Researcher: The target is a carrier domain-containing protein from Streptomyces, possibly just one domain of it: MFNGAANEAFSDVDGISRVIGAEMGDILSRVPLTPDEDFAASGGDSLRAVDLINRLVDRWHPVEGDAAERLRAALVTAVFDQATPGHLAAVVVAESRPPAT

The starting binder is a nanobody, numbered sequentially along its chain: QVQLVESGGGLVQAGDSLRLSCAASGRAFMLFGLGWFRQAPGKERERVASINWLLSSTDYADSVKGRFTISRDNAKRTLYLQMNTLKPEDTAVYYCAAGLVDSFDYWGQGTQVTVSS

Modelled complex:
């Protein structure tokens, strides 16, 4: 059974998840969140979520434009739905591809 | 999963101050738009004050500018409306509301404020 392609693709997701968990931890003044720890349950709120979203957009789309705005909009929805490093990492990966026309 | 409960309404005299509270529970405090609305009998509901953290905006109705202040306490998960220099025309049911961005989809039950002259 081949699992290498999933691991290779998700090594980018896993790395992104660790970065996001560290950003969340920095905002909340604690150790990095694990991929399954929810930002809101760990003391986050919408004000701190703005800081988080801005940091993530600046990291992966630092130039203002359509790609940055798409990522920002996706992160706004994702943070409300499930604000975990794993979930947000998947959103970052999904918004890194060119949009369908 | 989103609950908003207002409190602090009552009967006051013109010129008095009153502070309304809105307790937010569930994921309500992860919403970026928060606000206070009011509805007087026979009138349409109107925005009184709102904050949007994503859009970096704070808005007040012209009739309350300088008298009312919206604020939040993240530790208590509470939105406030400080109402100073109350007038009889401020009499209404006041509602706490929240939404993800620029709409208000979640509402509390309302609290009555009555300002006698």
């Amino acid at each position: 059974m081949f699992n290498g392609a999933a691991n290779e693709a998700f090594s980018d997701v896993d790395g992104i998840s660790r970065v996001i968990g560290a950003e969340m931890g920095d905002i909340l003044s604690r150790v990095p969140l694990t991929p399954d720890e929810d930002f809101a349950a760990s003391g986050g709120d919408s004000l701190r979520a703005v800081d988080l979203i801005n940091r993530l957009v600046d990291r992966w789309h630092p130039v203002e434009g359509d790609a940055a705005e798409r990522l920002r909009a996706a992160l706004v929805t994702a943070v409300f739905d499930q604000a975990t490093p794993g979930h947000l990492a998947a959103v970052v990966v999904a918004e890194s591809r060119p949009p369908a026309t | 999963q989103v609950q908003l409960v207002e409190s602090g309404g009552g009967l006051v005299q013109a010129g008095d101050s009153l502070r309304l509270s809105c307790a937010a529970s569930g994921r309500a405090f992860m919403l970026f738009g928060l606000g206070w609305f009011r509805q007087a009998p026979g009138k349409e509901r109107e925005r009184v004050a709102s904050i949007n953290w994503l859009l970096s905006s704070t808005d007040y109705a012209d009739s309350v500018k300088g008298r009312f202040t919206i604020s939040r306490d993240n530790a208590k998960r509470t939105l406030y409306l400080q109402m100073n220099t109350l007038k009889p025309e401020d009499t209404a049911v006041y509602y706490c509301a929240a939404g993800l961005v620029d709409s208000f989809d979640y509402w509390g039950q309302g609290t009555q404020v009555t300002v006698s002259s």

Modeller: Every structure and binding verdict here is a prediction from a modelled interface, not a measurement.

Researcher: Evaluate the effect of R27K/F29Y/L31I on affinity.

Modeller: Predicted affinity drops sharply. In the starting binder's CDR1, Arg27 forms a salt bridge with target Asp38, Phe29 lies against target Asp45, and Leu31 against target Phe80. The mutant has no reliable pose, so I can't say which change matters.

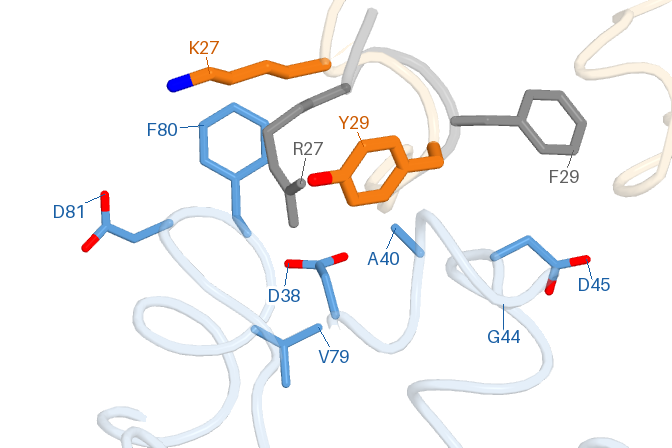
R27K and F29Y laid onto the earlier pose near target Asp38, Asp45 and Phe80, with old side chains gray, new ones orange and target residues blue. Throughout, dashed lines are the polar contacts of just the one model drawn; the text follows the consensus of the predictions, so the two can differ.

Researcher: Your verdict on F32A/W53L/L100P: help, hindrance or neither?

Modeller: A major predicted hindrance, with no dependable pose. Binder Phe32 covers the target's Ser46, Ala49, Val50 and Val76, Trp53 in CDR2 meets target Leu47, and Leu100 in CDR3 meets target Val76 and Phe80. All three side chains shrink, probably sacrificing hydrophobic contact.

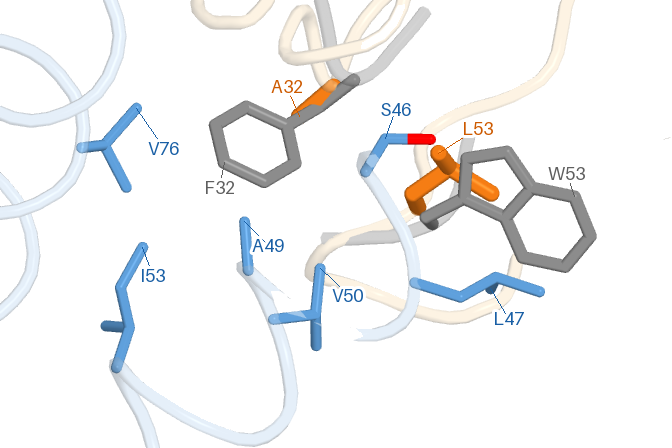
F32A and W53L beside target Leu47, Val50 and Val76.

Researcher: Is binding enhanced by R27K/F32W?

Modeller: No, predicted binding is greatly diminished, and placement is uncertain. Lysine offers fewer hydrogen-bond donors than binder Arg27, which reaches the backbone of target Val79 and Phe80. Tryptophan may also be too bulky for binder position 32.

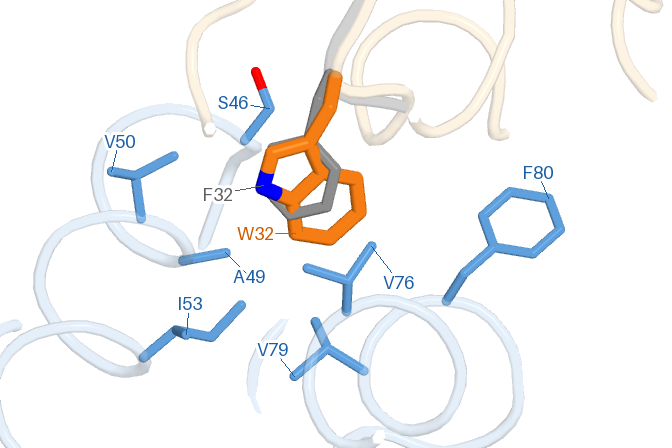
F32W near target Ala49, Val50 and Val76.

Researcher: Any binding penalty from R27L/F29L/L100Y?

Modeller: Yes, a heavy predicted penalty. Leucine cannot reproduce binder Arg27's salt bridge, and tyrosine brings a polar-tipped ring toward target Val76 and Phe80. Without a credible pose, these remain possible causes.

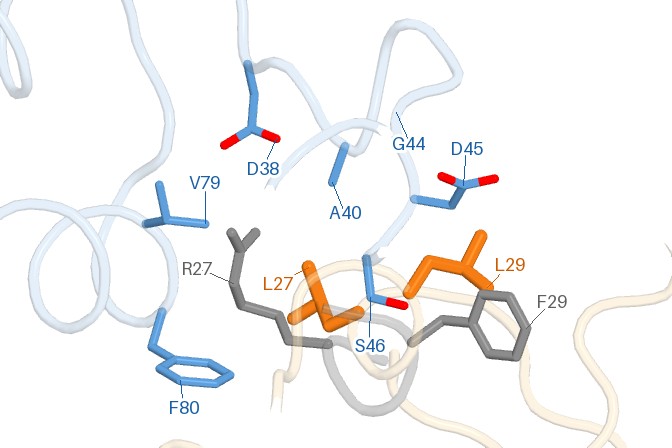
R27L and F29L near target Asp38, Asp45 and Phe80.

Researcher: How does W53L/Y106W affect affinity?

Modeller: Predicted affinity increases, making this the incumbent. In the binder's CDR3, Tyr106 only grazes target Phe80, whereas Trp106 packs against it. Binder Leu53 gives up tryptophan's contact with target Leu47, which framework Asn74 picks up, while framework Arg77 loses its hydrogen bond to target Gly44. The broader ring at 106 plausibly helps, though the substitutions aren't separated.

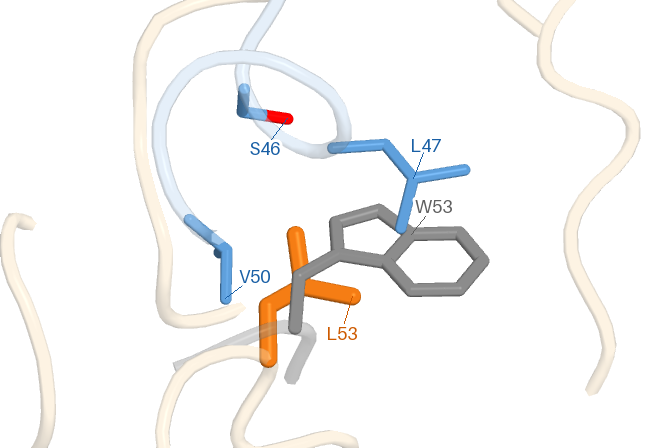
W53L beside target Ser46, Leu47 and Val50.

Researcher: Does R27M/F29N/M30D help or hinder?

Modeller: It is predicted to hinder badly, leaving no trustworthy pose. Binder Met30 rests against target Ala40, Asp45 and Phe80. Aspartate there could repel Asp45, while methionine at 27 removes the charge that pairs with target Asp38.

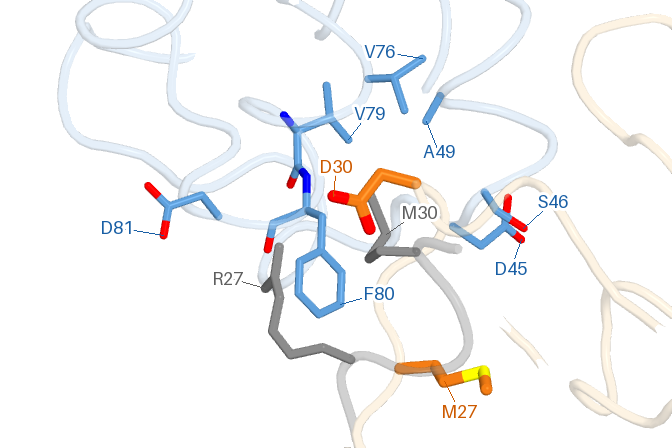
M30D and R27M laid onto the earlier pose near target Asp45, Val79 and Phe80.

Researcher: Does L31G/L100I enhance binding?

Modeller: No, predicted binding is much weaker, with no settled pose. Both binder leucines contact target Phe80. Glycine removes one side chain and may loosen CDR1, while isoleucine moves the other's branch toward the backbone.

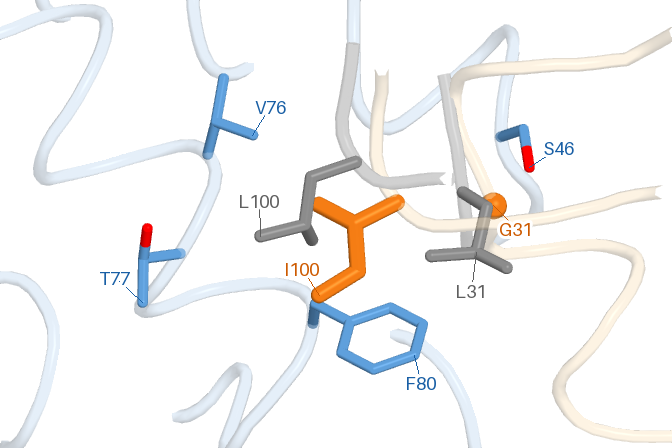
L100I and L31G near target Ser46, Val76 and Phe80.

Researcher: Any penalty from R27W/L53F?

Modeller: Yes, a large predicted one. Tryptophan cannot keep binder Arg27's salt bridge to target Asp38, and phenylalanine adds bulk where binder Leu53 merely brushes target Ser46 and Val50. The pose is too uncertain to apportion blame.

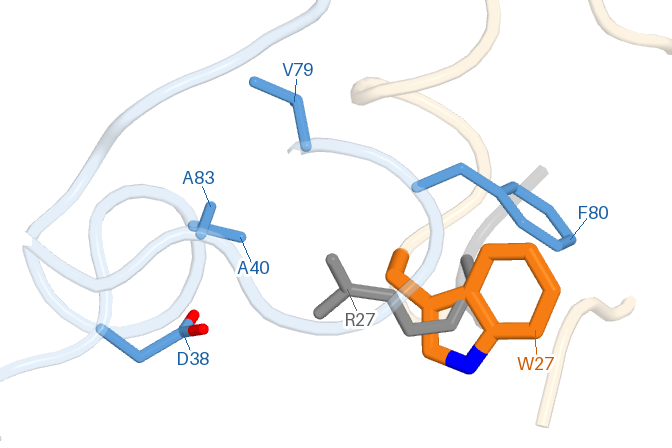
R27W near target Asp38, Val79 and Phe80.

Researcher: Evaluate F29I/L54M.

Modeller: Predicted affinity increases, and both substitutions carry forward. In the binder's CDR2, Leu54 packs only against target Val76, but Met54 also reaches the target's Val50, Ile53 and Arg72. Its longer, flexible chain seems suited to this largely nonpolar helical surface. Binder Ile29 loses phenylalanine's packing on target Asp45 but retains a backbone hydrogen bond to Ser46. Methionine is the likelier contributor, though that is an inference.

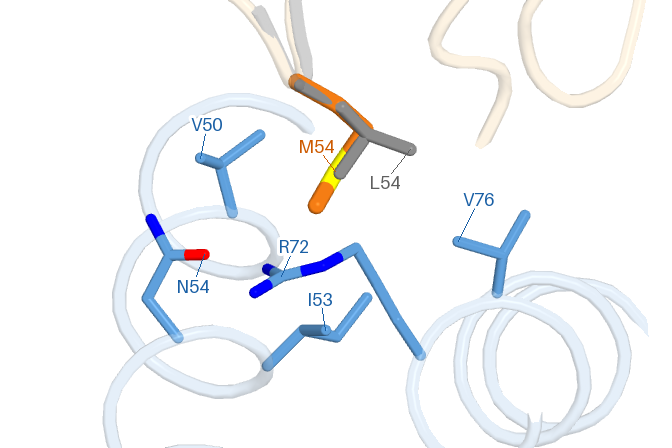
L54M among target Val50, Ile53, Arg72 and Val76.

Researcher: What is your verdict on L100M/V101L/W106V?

Modeller: A serious predicted hindrance. Binder Met100 keeps target Val76 and Phe80 and adds Thr77, and Leu101 touches Val76 as valine does. Binder Val106, however, loses tryptophan's contact with target Phe80. Losing that aromatic packing may outweigh the gain.

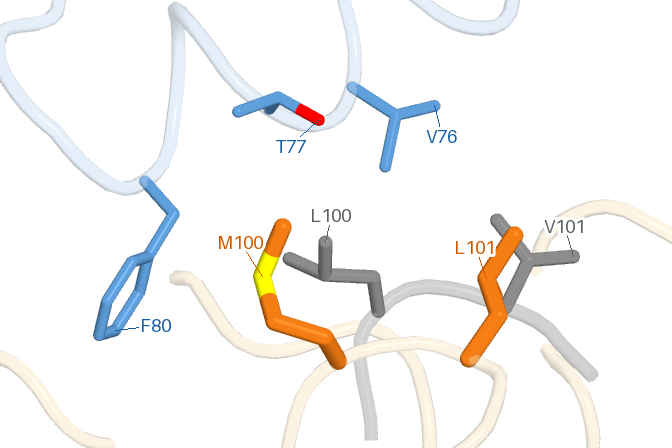
L100M and V101L beside target Val76, Thr77 and Phe80.

Researcher: Is binding enhanced by R27K/G33L/L34M?

Modeller: Yes, predicted binding is enhanced, and this becomes the incumbent. Binder Lys27 still packs against target Phe80, but trades arginine's backbone hydrogen bonds at Val79 and Phe80 for a salt bridge and backbone hydrogen bond with Asp81. Binder Met30 gains target Phe39 and Ala49, and Leu53 gains target Leu47, while Ile29 loses its bond to target Ser46 and Leu100 leaves target Val76.

Binder positions 33 and 34 make no lasting target contact before or after, but may reshape CDR1. R27K also appears in two earlier losing mutants, so its value probably depends on context.

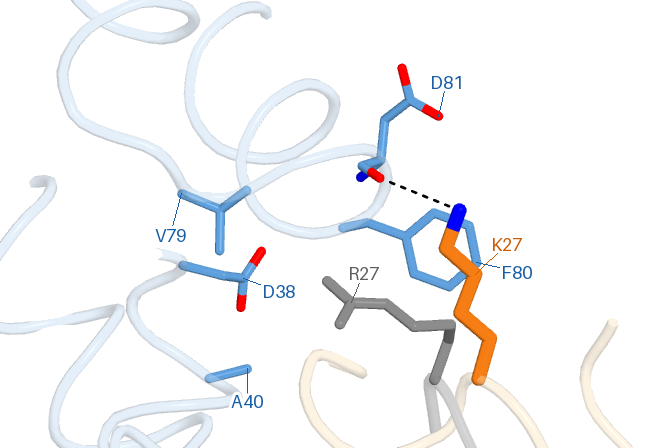
R27K near target Asp38, Phe80 and Asp81.

Researcher: Is there a penalty for I29V/F32W/L100P?

Modeller: Yes, a steep predicted penalty, and no convincing pose. Binder Ile29 now only skims the target, but Phe32 fits against the target's Ser46, Ala49, Val50, Ile53 and Val76. Tryptophan may crowd that site, and proline could distort CDR3 where Leu100 meets target Phe80.

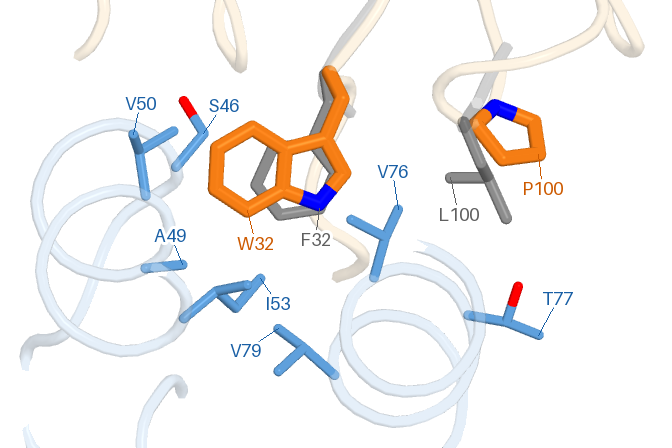
F32W and L100P laid onto the earlier pose near target Val50, Ile53 and Val76.

Researcher: What does K27R/L31E/L100I do to affinity?

Modeller: Predicted affinity falls steeply. Binder Arg27 bridges to target Asp38 in place of lysine's Asp81. Binder Ile100 keeps target Phe80, but positions 2, 27 and 31 lose their packing against it, with Glu31 making a backbone hydrogen bond to target Ser46 instead. The polar contacts apparently fail to compensate for uncovering that ring.

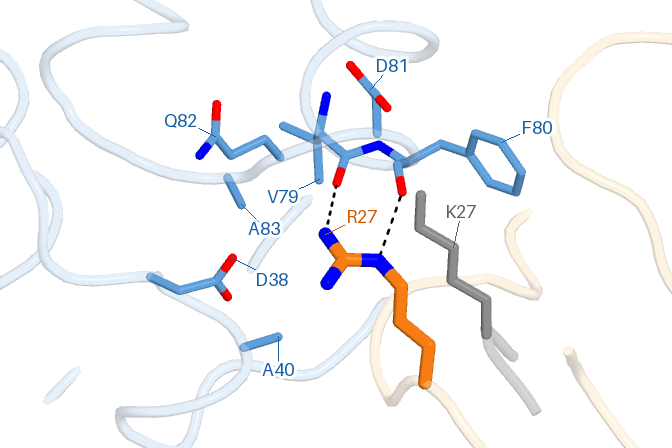
K27R near target Asp38, Phe80 and Asp81.

Researcher: Is I29F/L53W a help, a hindrance or neither?

Modeller: A strong predicted hindrance, although both residues are the starting ones. Binder Phe29 regains packing on target Asp45 and hydrogen bonds to Ser46, and Trp53 meets target Leu47 as leucine does. Binder Met30 loses target Phe39, and Val101 loses target Ala73. Those shifts don't clearly explain so large a drop.

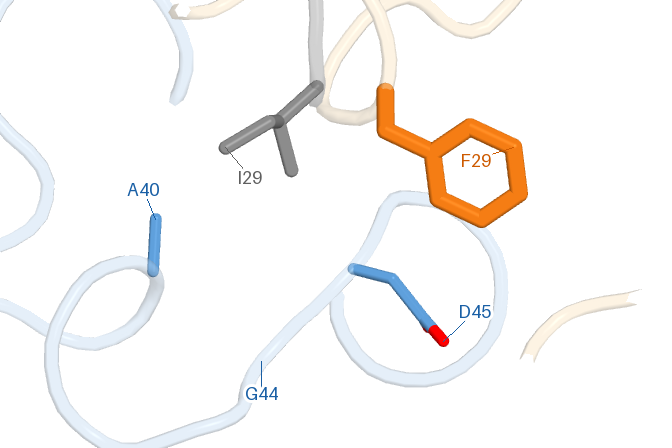
I29F beside target Ala40, Gly44 and Asp45.

Researcher: Does I29L/M30R/L100F improve binding?

Modeller: No, predicted binding is far poorer, with the pose unresolved. Binder Met30 nestles among the target's Phe39, Ala40, Asp45, Ala49 and Val79, a mostly nonpolar site that probably suits arginine badly. Phenylalanine at binder position 100 might also crowd target Phe80.

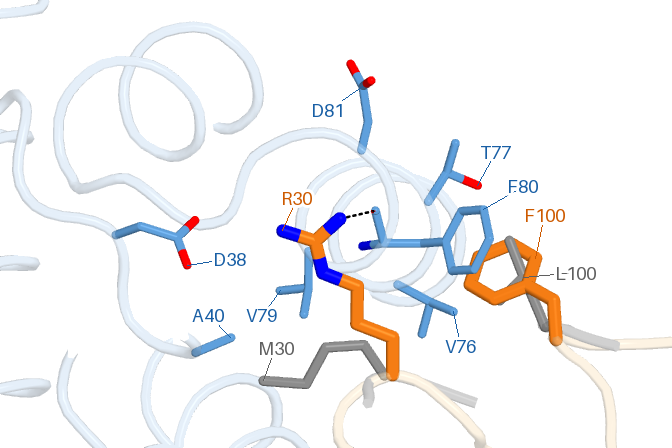
M30R and L100F near target Ala40, Val79 and Phe80.

Researcher: Any binding cost to K27H/L31N?

Modeller: Yes, a large predicted cost. Binder His27 stays against target Phe80 but, being shorter and mostly uncharged, loses lysine's links to Asp81. Binder Asn31 exchanges leucine's Phe80 packing for a backbone hydrogen bond to target Ser46. Either loss could contribute.

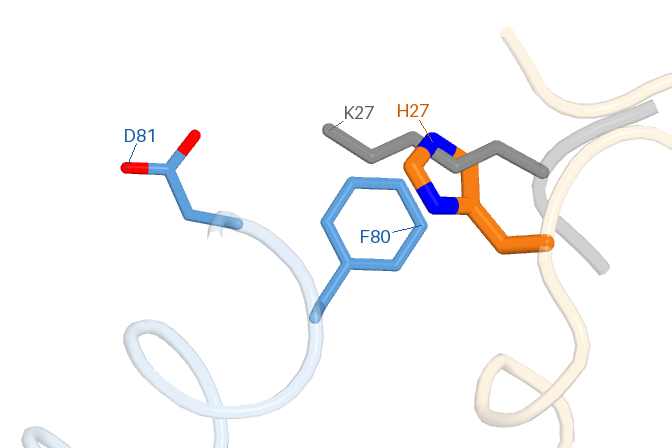
K27H beside target Phe80 and Asp81.

Researcher: Evaluate the effect of L31Q/F32A/L53I.

Modeller: Predicted affinity decreases greatly, and no reliable pose emerges. Glutamine makes binder position 31 polar beside target Phe80, alanine strips away Phe32's ring, and isoleucine alters the side chain facing target Leu47. Lost hydrophobic packing is a reasonable guess.

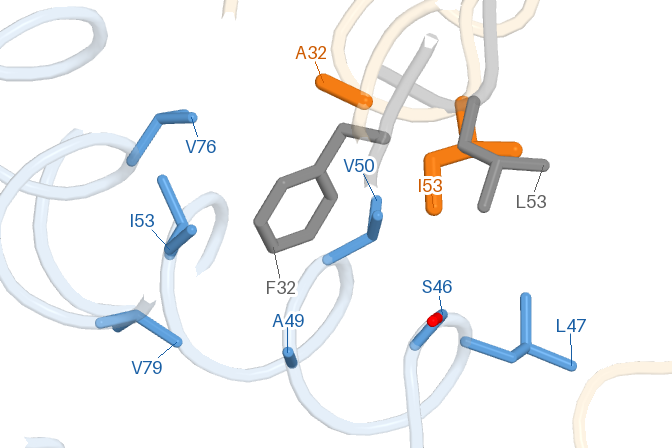
F32A and L53I near target Leu47, Val50 and Val76.

Researcher: And your verdict on F32G/V101I?

Modeller: A severe predicted hindrance. Binder Ile101 keeps valine's contacts with target Ala73 and Val76, while Gly32 retains none of phenylalanine's. Binder Lys27 also loses its backbone hydrogen bond to target Asp81, and Met30 slips off target Phe39 and Ala40. The missing ring is the likelier cause.

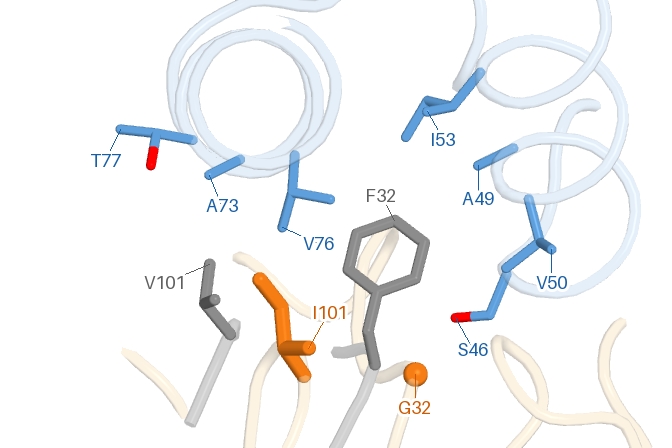
F32G and V101I near target Val50, Ala73 and Val76.

Researcher: Is binding enhanced by I29P/F32Y/L53A?

Modeller: No, predicted binding is much diminished, with no clear pose. Proline constrains the binder's CDR1, tyrosine adds a hydroxyl to Phe32's largely nonpolar site, and alanine shortens the side chain meeting target Leu47. Their effects can't be separated.

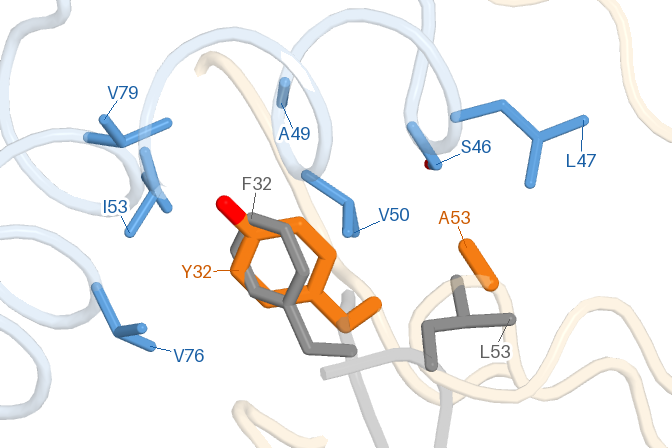
F32Y and L53A near target Leu47, Val50 and Val76.

Researcher: Which design is best overall?

Modeller: The one carrying R27K/F29I/G33L/L34M/W53L/L54M/Y106W, predicted to bind far better than the start, with a confidently modelled interface: QVQLVESGGGLVQAGDSLRLSCAASGKAIMLFLMGWFRQAPGKERERVASINLMLSSTDYADSVKGRFTISRDNAKRTLYLQMNTLKPEDTAVYYCAAGLVDSFDWWGQGTQVTVSS

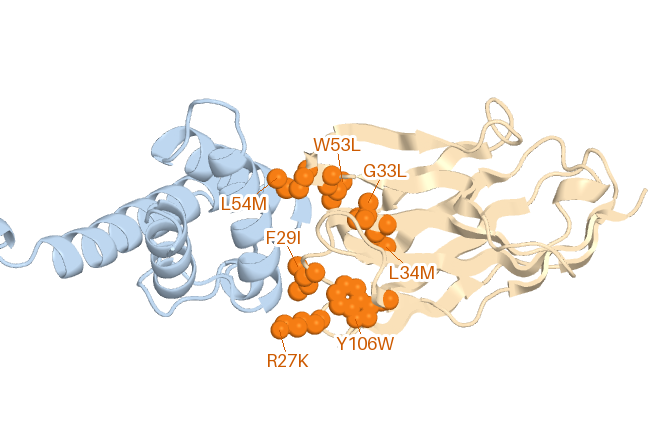
The final complex, with the target pale blue, the binder pale orange and side chains that differ from the start as orange spheres.

Researcher: What does this target want from a binder?

Modeller: The predictions favor well-fitted hydrophobic side chains across its helices. Binder Phe32 and Met54 cover target Val50, Ile53 and Val76, while Met30 sits by target Phe39 and Ala49. Binder Leu53 meets target Leu47, and Val101 meets target Ala73 and Val76. Target Phe80 is surrounded by the binder's Val2, Lys27, Leu31, Leu100 and Trp106.

Polar contacts complete the interface: binder Lys27 pairs with target Asp81, framework Arg72 and Asn74 hydrogen-bond to target Ser46, and Asn74 also bonds to target Asp45.

The predictions disfavor replacing binder Phe32 or Leu100, putting a charge at 30, making 31 polar, removing the positive charge at 27, or shrinking Trp106. Every mutant combines substitutions, so these preferences are inferred from combinations, not established one position at a time.